User: The target is a DUF6527 family protein from Alphaproteobacteria.

Target sequence: MRYQLTEIERFPAQIEPGVLYYSQEFKMCAHRCACGCGDVIQLPVDNQNYRITVGAKGVTLRPSIGNWNVCDAHYYITDGGVEWMPTWSAEQVAAGRAAEDARRDNYYARKATWSKRIKLWLVSLLSWFRRG

Starting antibody Fv, with heavy (HC) and light (LC) chains each numbered sequentially: VH: QVQLQQSAAELARPGASVKMSCKASGYTSTRQAMHWIKQRPGQGLEWIGYINPNNGGAEYNQKFRDKTTLTADKSSSTAYMQLSSLTSEDSAVYYCARNARKRRSLAYWGQGTLVTVSA VL: QAVVTQESALTTSPGETVTLTCRSSTGAEILLFNPNWVQEKPDHLFTGLIGGYNNRAPGVPARFSGSLIGDKAALTITGAQTEDEAIYFCALVIFGLYVFGGGTKLTVL

Here is the predicted structure of the unmutated complex.
Amino acid sequence: MRYQLTEIERFPAQIEPGVLYYSQEFKMCAHRCACGCGDVIQLPVDNQNYRITVGAKGVTLRPSIGNWNVCDAHYYITDGGVEWMPTWSAEQVAAGRAAEDARRDNYYARKATWSKRIKLWLVSLLSWFRRG
Amino acid sequence: QVQLQQSAAELARPGASVKMSCKASGYTSTRQAMHWIKQRPGQGLEWIGYINPNNGGAEYNQKFRDKTTLTADKSSSTAYMQLSSLTSEDSAVYYCARNARKRRSLAYWGQGTLVTVSA
Amino acid sequence: QAVVTQESALTTSPGETVTLTCRSSTGAEILLFNPNWVQEKPDHLFTGLIGGYNNRAPGVPARFSGSLIGDKAALTITGAQTEDEAIYFCALVIFGLYVFGGGTKLTVL
């Protein structure tokens, strides 16, 4: 199984297997699970969440993806390929969930901050902040 | 075919813990996660989390992470949910639910377990 | 946190076609979030109807269908029956978390 990165403004009605879709507007990516179950996985993307990099050999997505609601899939996407991970222990799964919760919380916090900063910029010239 | 049978209603005092069960029967894969959902009167449905009985993997709604513990016994096809440090806010009906194979719908629901917390 | 929005109530008549809708507060295309439809009948009787926005669960009558309408997931009941009077919940999977809408009370008169 290989993935090709496709940047889009709007996600298509059909999420094609082997395509990693990225939206800069939503800071979100989506792909079909590498195991072939057909589940659509959507992940928050920024420097504090999932990160997408593109090298000469293809797209890399970090950290790993776990799809335990639907299947037992656990993998990295590396240079367009799938690197399957061994089964995690219950303790390792718990640690990974805490990290994932933190990434989701940061995503919502960053969106709220952007909305607040845009409002301030549009109605006031007095309170510009560093990007942050 | 698929049936989810939940344990009997619980009456508990504040500060206590309760543990309820959900037993699956029928011809379904054990790879499907068992979901747990809370319903308080007038509050609609709240998703608590799921447990994958095959590998013990679980995902929690952050609101419930410190309140709930999800476990499963693959050999008996039974999932468990424990509620700790009970308060009146925990008085609700709790459902287990499971996806239909290849459909990703929460197709099959248990009959619910009523938890009543009273001083 | 993401919010899932549904109509609070709808009224229809036997034999009519009615459509319930579901949207997310994210603004992203709803199909990403694996829309589910769940029916609650009296005495806490829950039945899953639709998953993956358009896949009927086993045993669900053909009059129930799922679709996408713009940025919304839709549940259509074609030829509503009196026994379809129920509360219908939408659930979306957003970053791995299931989020329920507030439910739509459907009255069939």

Model: All structures and binding changes here are predictions, not measurements.

User: With lysine in place of HC Tyr50, isoleucine in place of HC Asn54 and glutamine in place of LC Tyr98, is binding tighter or weaker?

Model: Far weaker, the prediction says. Originally, HC Tyr50 rests against target Trp68 and Asn69, both tyrosines hydrogen-bond to that asparagine, and HC Asn54 hydrogen-bonds to target Asp72. The mutant has no reliable pose, so blame cannot be apportioned.

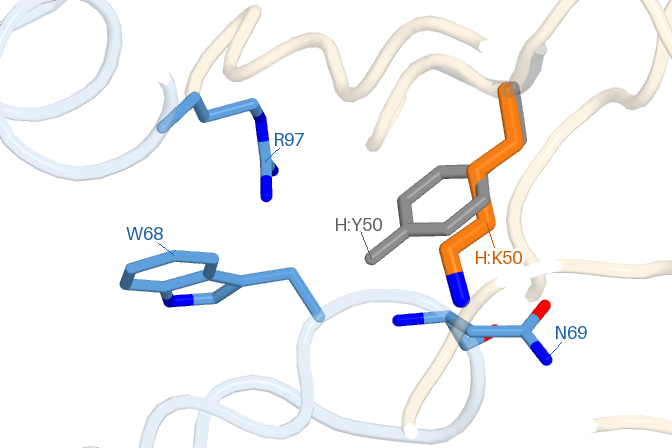
Lysine in place of HC Tyr50, overlaid on the earlier pose near target Trp68, Asn69 and Arg97, with the old side chain gray, the new orange and target residues blue. Here and below, any dashes link polar atoms that lie close in one sampled model; some don't hold up in repeat predictions, and the text doesn't count them.

User: What is the expected effect of valine in place of HC Ala33 and leucine in place of LC Phe33?

Model: They are expected to diminish binding greatly. The alanine touches target Asn69, and the phenylalanine lies against target Met28 and Gln42. Crowding at the first site or lost ring contact at the second could matter, but this mutant cannot be placed with confidence either.

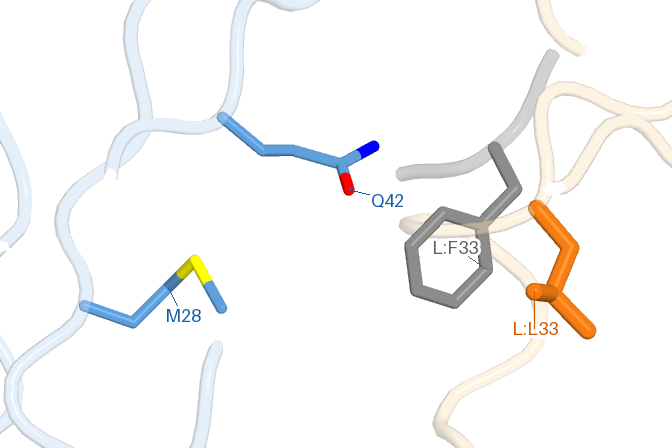
Leucine in place of LC Phe33, with target Met28 and Gln42.

User: Should methionine in place of LC Ala28 go into affinity maturation?

Model: No, it is predicted to undermine binding. Methionine touches target Phe26 and Met28 just as alanine does, while LC Phe33 loses contact with Met28. The longer side chain may get in its neighbor's way.

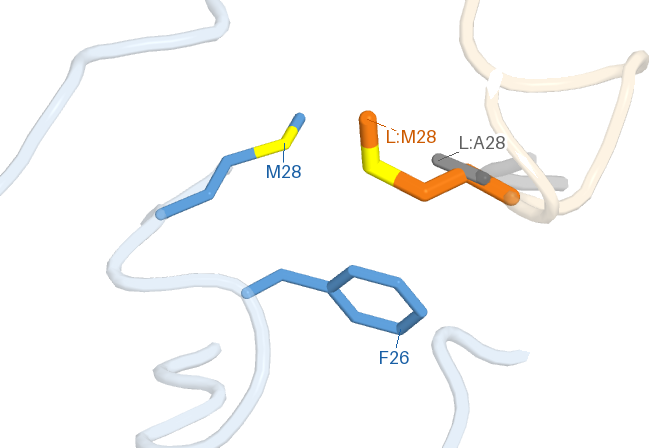
Methionine in place of LC Ala28, with target Phe26 and Met28.

User: Judge aspartate in place of HC Tyr50: does binding drop?

Model: Yes, computed binding drops. Aspartate hydrogen-bonds to target Asn69 and forms a salt bridge with target Arg97, but gives up the ring's packing. The pose shifts, separating HC His35 from Asn69 and LC Glu29 from target Arg10. Those losses may outweigh the gains.

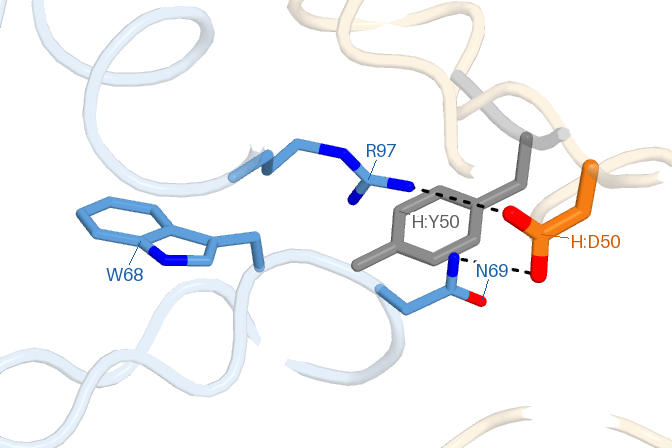
Aspartate in place of HC Tyr50, with target Trp68, Asn69 and Arg97.

User: With isoleucine in place of HC Gly57, is binding tighter or weaker?

Model: Tighter, by prediction, and this mutant becomes the incumbent. Glycine, in CDR-H2, only grazes target Val93 and Arg97. Isoleucine settles against target Trp68 and Val93, probably burying greasy surface that glycine, with no side chain, leaves uncovered.

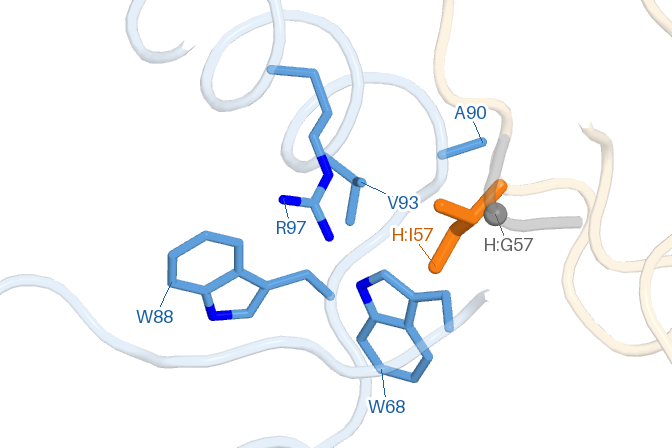
Isoleucine in place of HC Gly57, with target Trp68, Ala90, Val93 and Arg97.

User: What should I expect from valine in place of LC Glu29?

Model: Expect much weaker binding than the incumbent's. This CDR-L1 glutamate packs against target Arg10 and Phe11, pairs with the arginine's charge and hydrogen-bonds to the phenylalanine's backbone. Valine's side chain can make neither polar interaction, which may be why no dependable pose emerges.

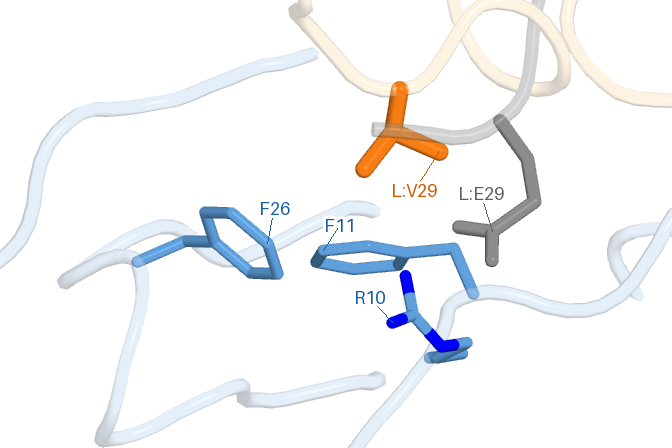
Valine in place of LC Glu29, with target Arg10, Phe11 and Phe26.

User: Should tyrosine in place of HC Arg104 and aspartate in place of LC Glu29 go forward?

Model: No, together they are predicted to undermine binding severely. Tyrosine still touches target Asp39 and Val70, but lacks arginine's salt bridge to Asp39 and hydrogen bond to target Asn67. Aspartate keeps the bridge to target Arg10 but, perhaps being too short, loses target Phe11. The pose also shifts, and either mutation could be responsible.

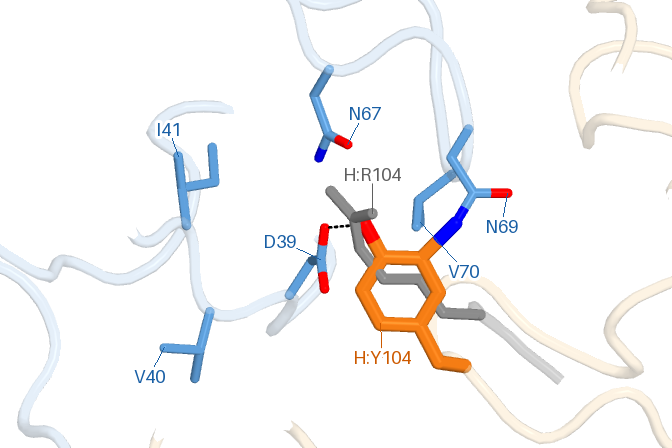
Tyrosine in place of HC Arg104, with target Asp39, Asn67 and Val70.

User: Judge valine in place of HC Ala33, leucine in place of HC Asn54 and phenylalanine in place of LC Gly27: does binding drop?

Model: Yes, steeply in the model. The antibody adopts a different pose, with the valine scarcely reaching target Asn69. Position 54 trades a faint contact with target Asp72 for packing on target Val93, and position 27 moves from grazing target Phe26 to meeting target Trp121. Added bulk may disfavor the earlier fit, though no mutation is isolated.

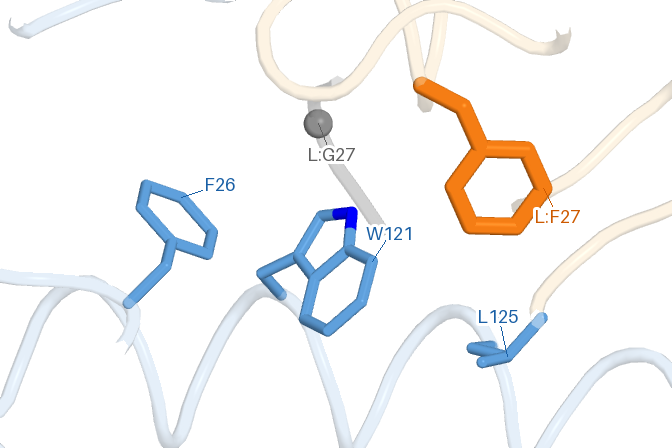
Phenylalanine in place of LC Gly27, with target Phe26, Trp121 and Leu125.

User: With alanine in place of LC Leu31, isoleucine in place of LC Leu32 and asparagine in place of LC Gly96, is binding tighter or weaker?

Model: Predicted tighter, so all three join the incumbent. Alanine retains the contact with target Ala13, and isoleucine keeps target Phe11 and Ile15 while adding target Ala30. Asparagine hydrogen-bonds to target Glu100, where glycine has no stable partner. Elsewhere, LC Ala2 reaches target Tyr108. A snugger hydrophobic fit and the new bond could both contribute.

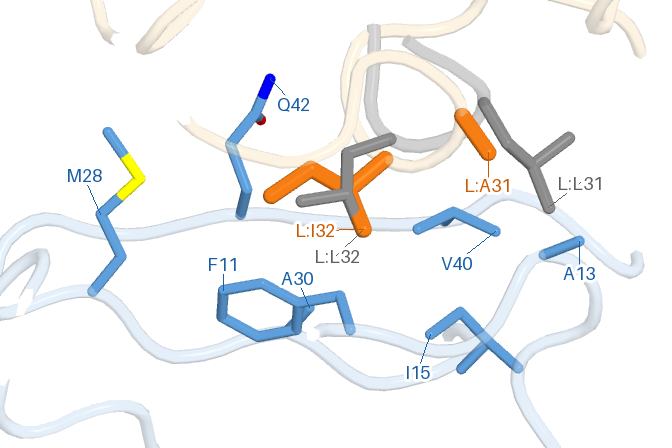
Alanine in place of LC Leu31 and isoleucine in place of LC Leu32, with target Phe11, Ala13, Ile15 and Ala30.

User: What is the expected effect of glutamate in place of HC Tyr50 and phenylalanine in place of LC Ile94?

Model: They are expected to diminish binding. Glutamate loses tyrosine's hold on target Trp68 and only brushes target Asn69, while phenylalanine, like isoleucine, hardly engages the target. HC His35 and HC Asn99 lose hydrogen bonds to Asn69, and HC Asn52 to target Asp72, apparently with too little in return.

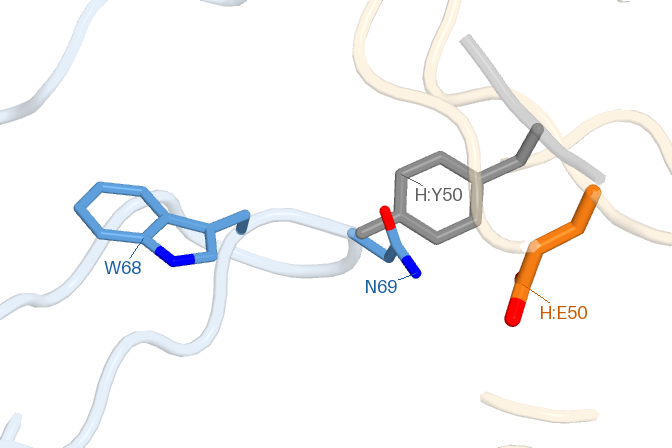
Glutamate in place of HC Tyr50, with target Trp68 and Asn69.

User: Should alanine in place of LC Glu29 go into affinity maturation?

Model: No, modelled binding suffers. Alanine still touches target Phe11, but loses the backbone hydrogen bond there and the salt bridge to target Arg10. Alongside the valine and aspartate mutants, this suggests the site needs both glutamate's charge and its reach.

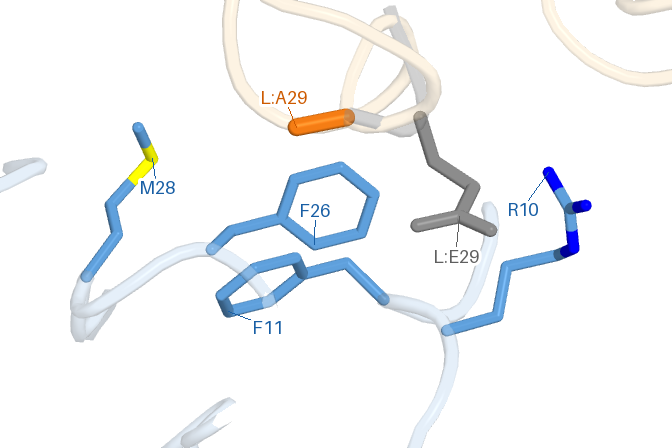
Alanine in place of LC Glu29, with target Arg10 and Phe11.

User: Judge tryptophan in place of HC Lys102 and tyrosine in place of HC Arg104: does binding drop?

Model: Yes, it is predicted to drop. In CDR-H3, tryptophan packs against target Cys37, which lysine only skims, but tyrosine finds no lasting contact. Losing arginine's salt bridge to target Asp39 is a plausible cost, though this tyrosine never appears as a lone mutation.

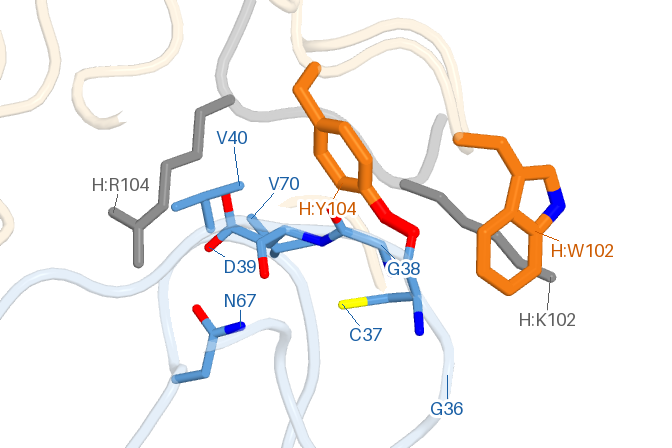
Tryptophan in place of HC Lys102 and tyrosine in place of HC Arg104, with target Cys37, Asp39 and Val70.

User: With glutamate in place of HC Tyr50 and threonine in place of HC Ala58, is binding tighter or weaker?

Model: Tighter, as computed, and both enter the incumbent. Glutamate now packs against target Asn69, and threonine preserves alanine's backbone hydrogen bond to target Arg97. HC Glu59 gains a hydrogen bond to Asn69 and HC Ile57 reaches target Ala90, although HC His35 and HC Asn52 lose hydrogen bonds. The same glutamate fares worse beside LC Phe94, so its effect seems to depend on the accompanying mutation.

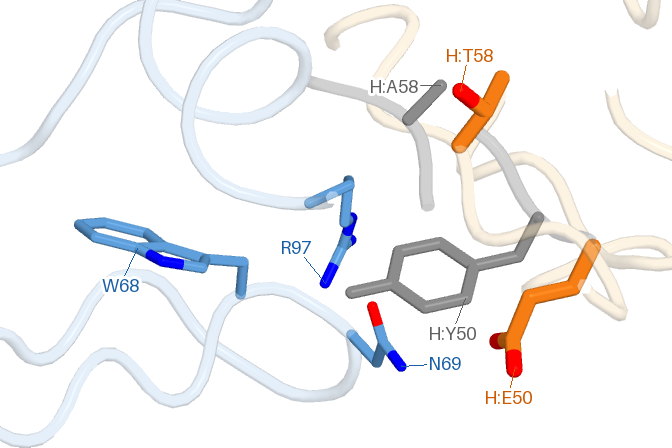
Glutamate in place of HC Tyr50 and threonine in place of HC Ala58, with target Trp68, Asn69 and Arg97.

User: What should I expect from arginine in place of HC Lys102, methionine in place of LC Ala28 and arginine in place of LC Tyr53?

Model: Expect weaker binding. Unlike the unengaged lysine, HC Arg102 hydrogen-bonds to the backbone of target Val70 and Cys71, but HC Arg103 loses Val70. Methionine adds target Met28 to alanine's contact with target Phe26. LC Arg53 gives up tyrosine's hydrogen bond to target Gln14 and approaches target Arg32, so charge repulsion may contribute.

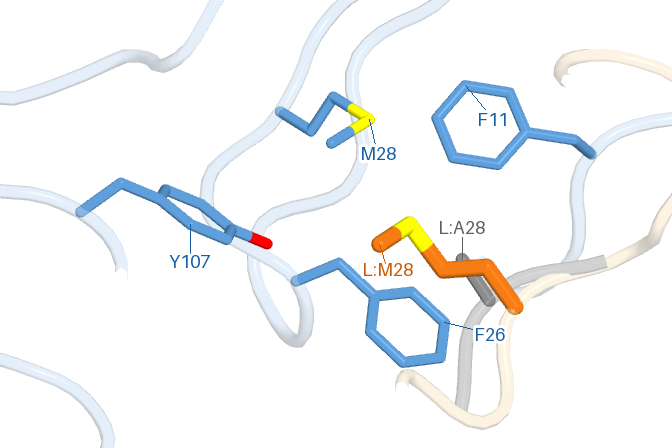
Methionine in place of LC Ala28, with target Phe26 and Met28.

User: Which design is best overall?

Model: The incumbent carrying HC Glu50, Ile57 and Thr58 with LC Ala31, Ile32 and Asn96. It has a confidently modelled interface and is predicted to bind far better than the starting antibody.

Its sequence: VH: QVQLQQSAAELARPGASVKMSCKASGYTSTRQAMHWIKQRPGQGLEWIGEINPNNGITEYNQKFRDKTTLTADKSSSTAYMQLSSLTSEDSAVYYCARNARKRRSLAYWGQGTLVTVSA VL: QAVVTQESALTTSPGETVTLTCRSSTGAEIAIFNPNWVQEKPDHLFTGLIGGYNNRAPGVPARFSGSLIGDKAALTITGAQTEDEAIYFCALVIFNLYVFGGGTKLTVL

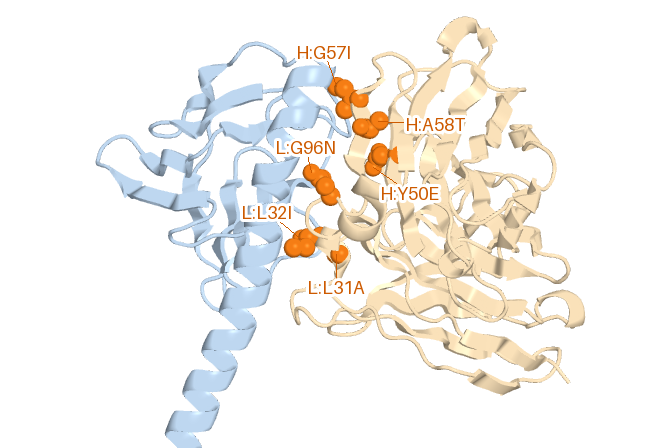
The final complex, with the target pale blue, the binder pale orange and the mutated side chains as orange spheres.

User: What does this target want from a binder?

Model: The predictions favor hydrophobic side chains at HC 57 against target Trp68, Ala90 and Val93, and at LC 32 against target Phe11 and Ile15, with isoleucine serving at both. LC Phe33 and Phe95 supply aromatic packing around target Met28 and Gln42.

They also favor matched charges: LC Glu29 with target Arg10, HC Arg104 with target Asp39, HC Glu59 with target Arg97 and Arg104, and HC Arg65 with target Asp101. Target Asn69 stays engaged, though its partners can change, and glutamate at HC 50 is favored only in combination with HC Thr58.

They argue against shortening or neutralizing LC Glu29 and against methionine at LC 28. Less certainly, since these appear only in combinations, they discourage valine at HC 33, tyrosine at HC 104 and a positive charge at LC 53.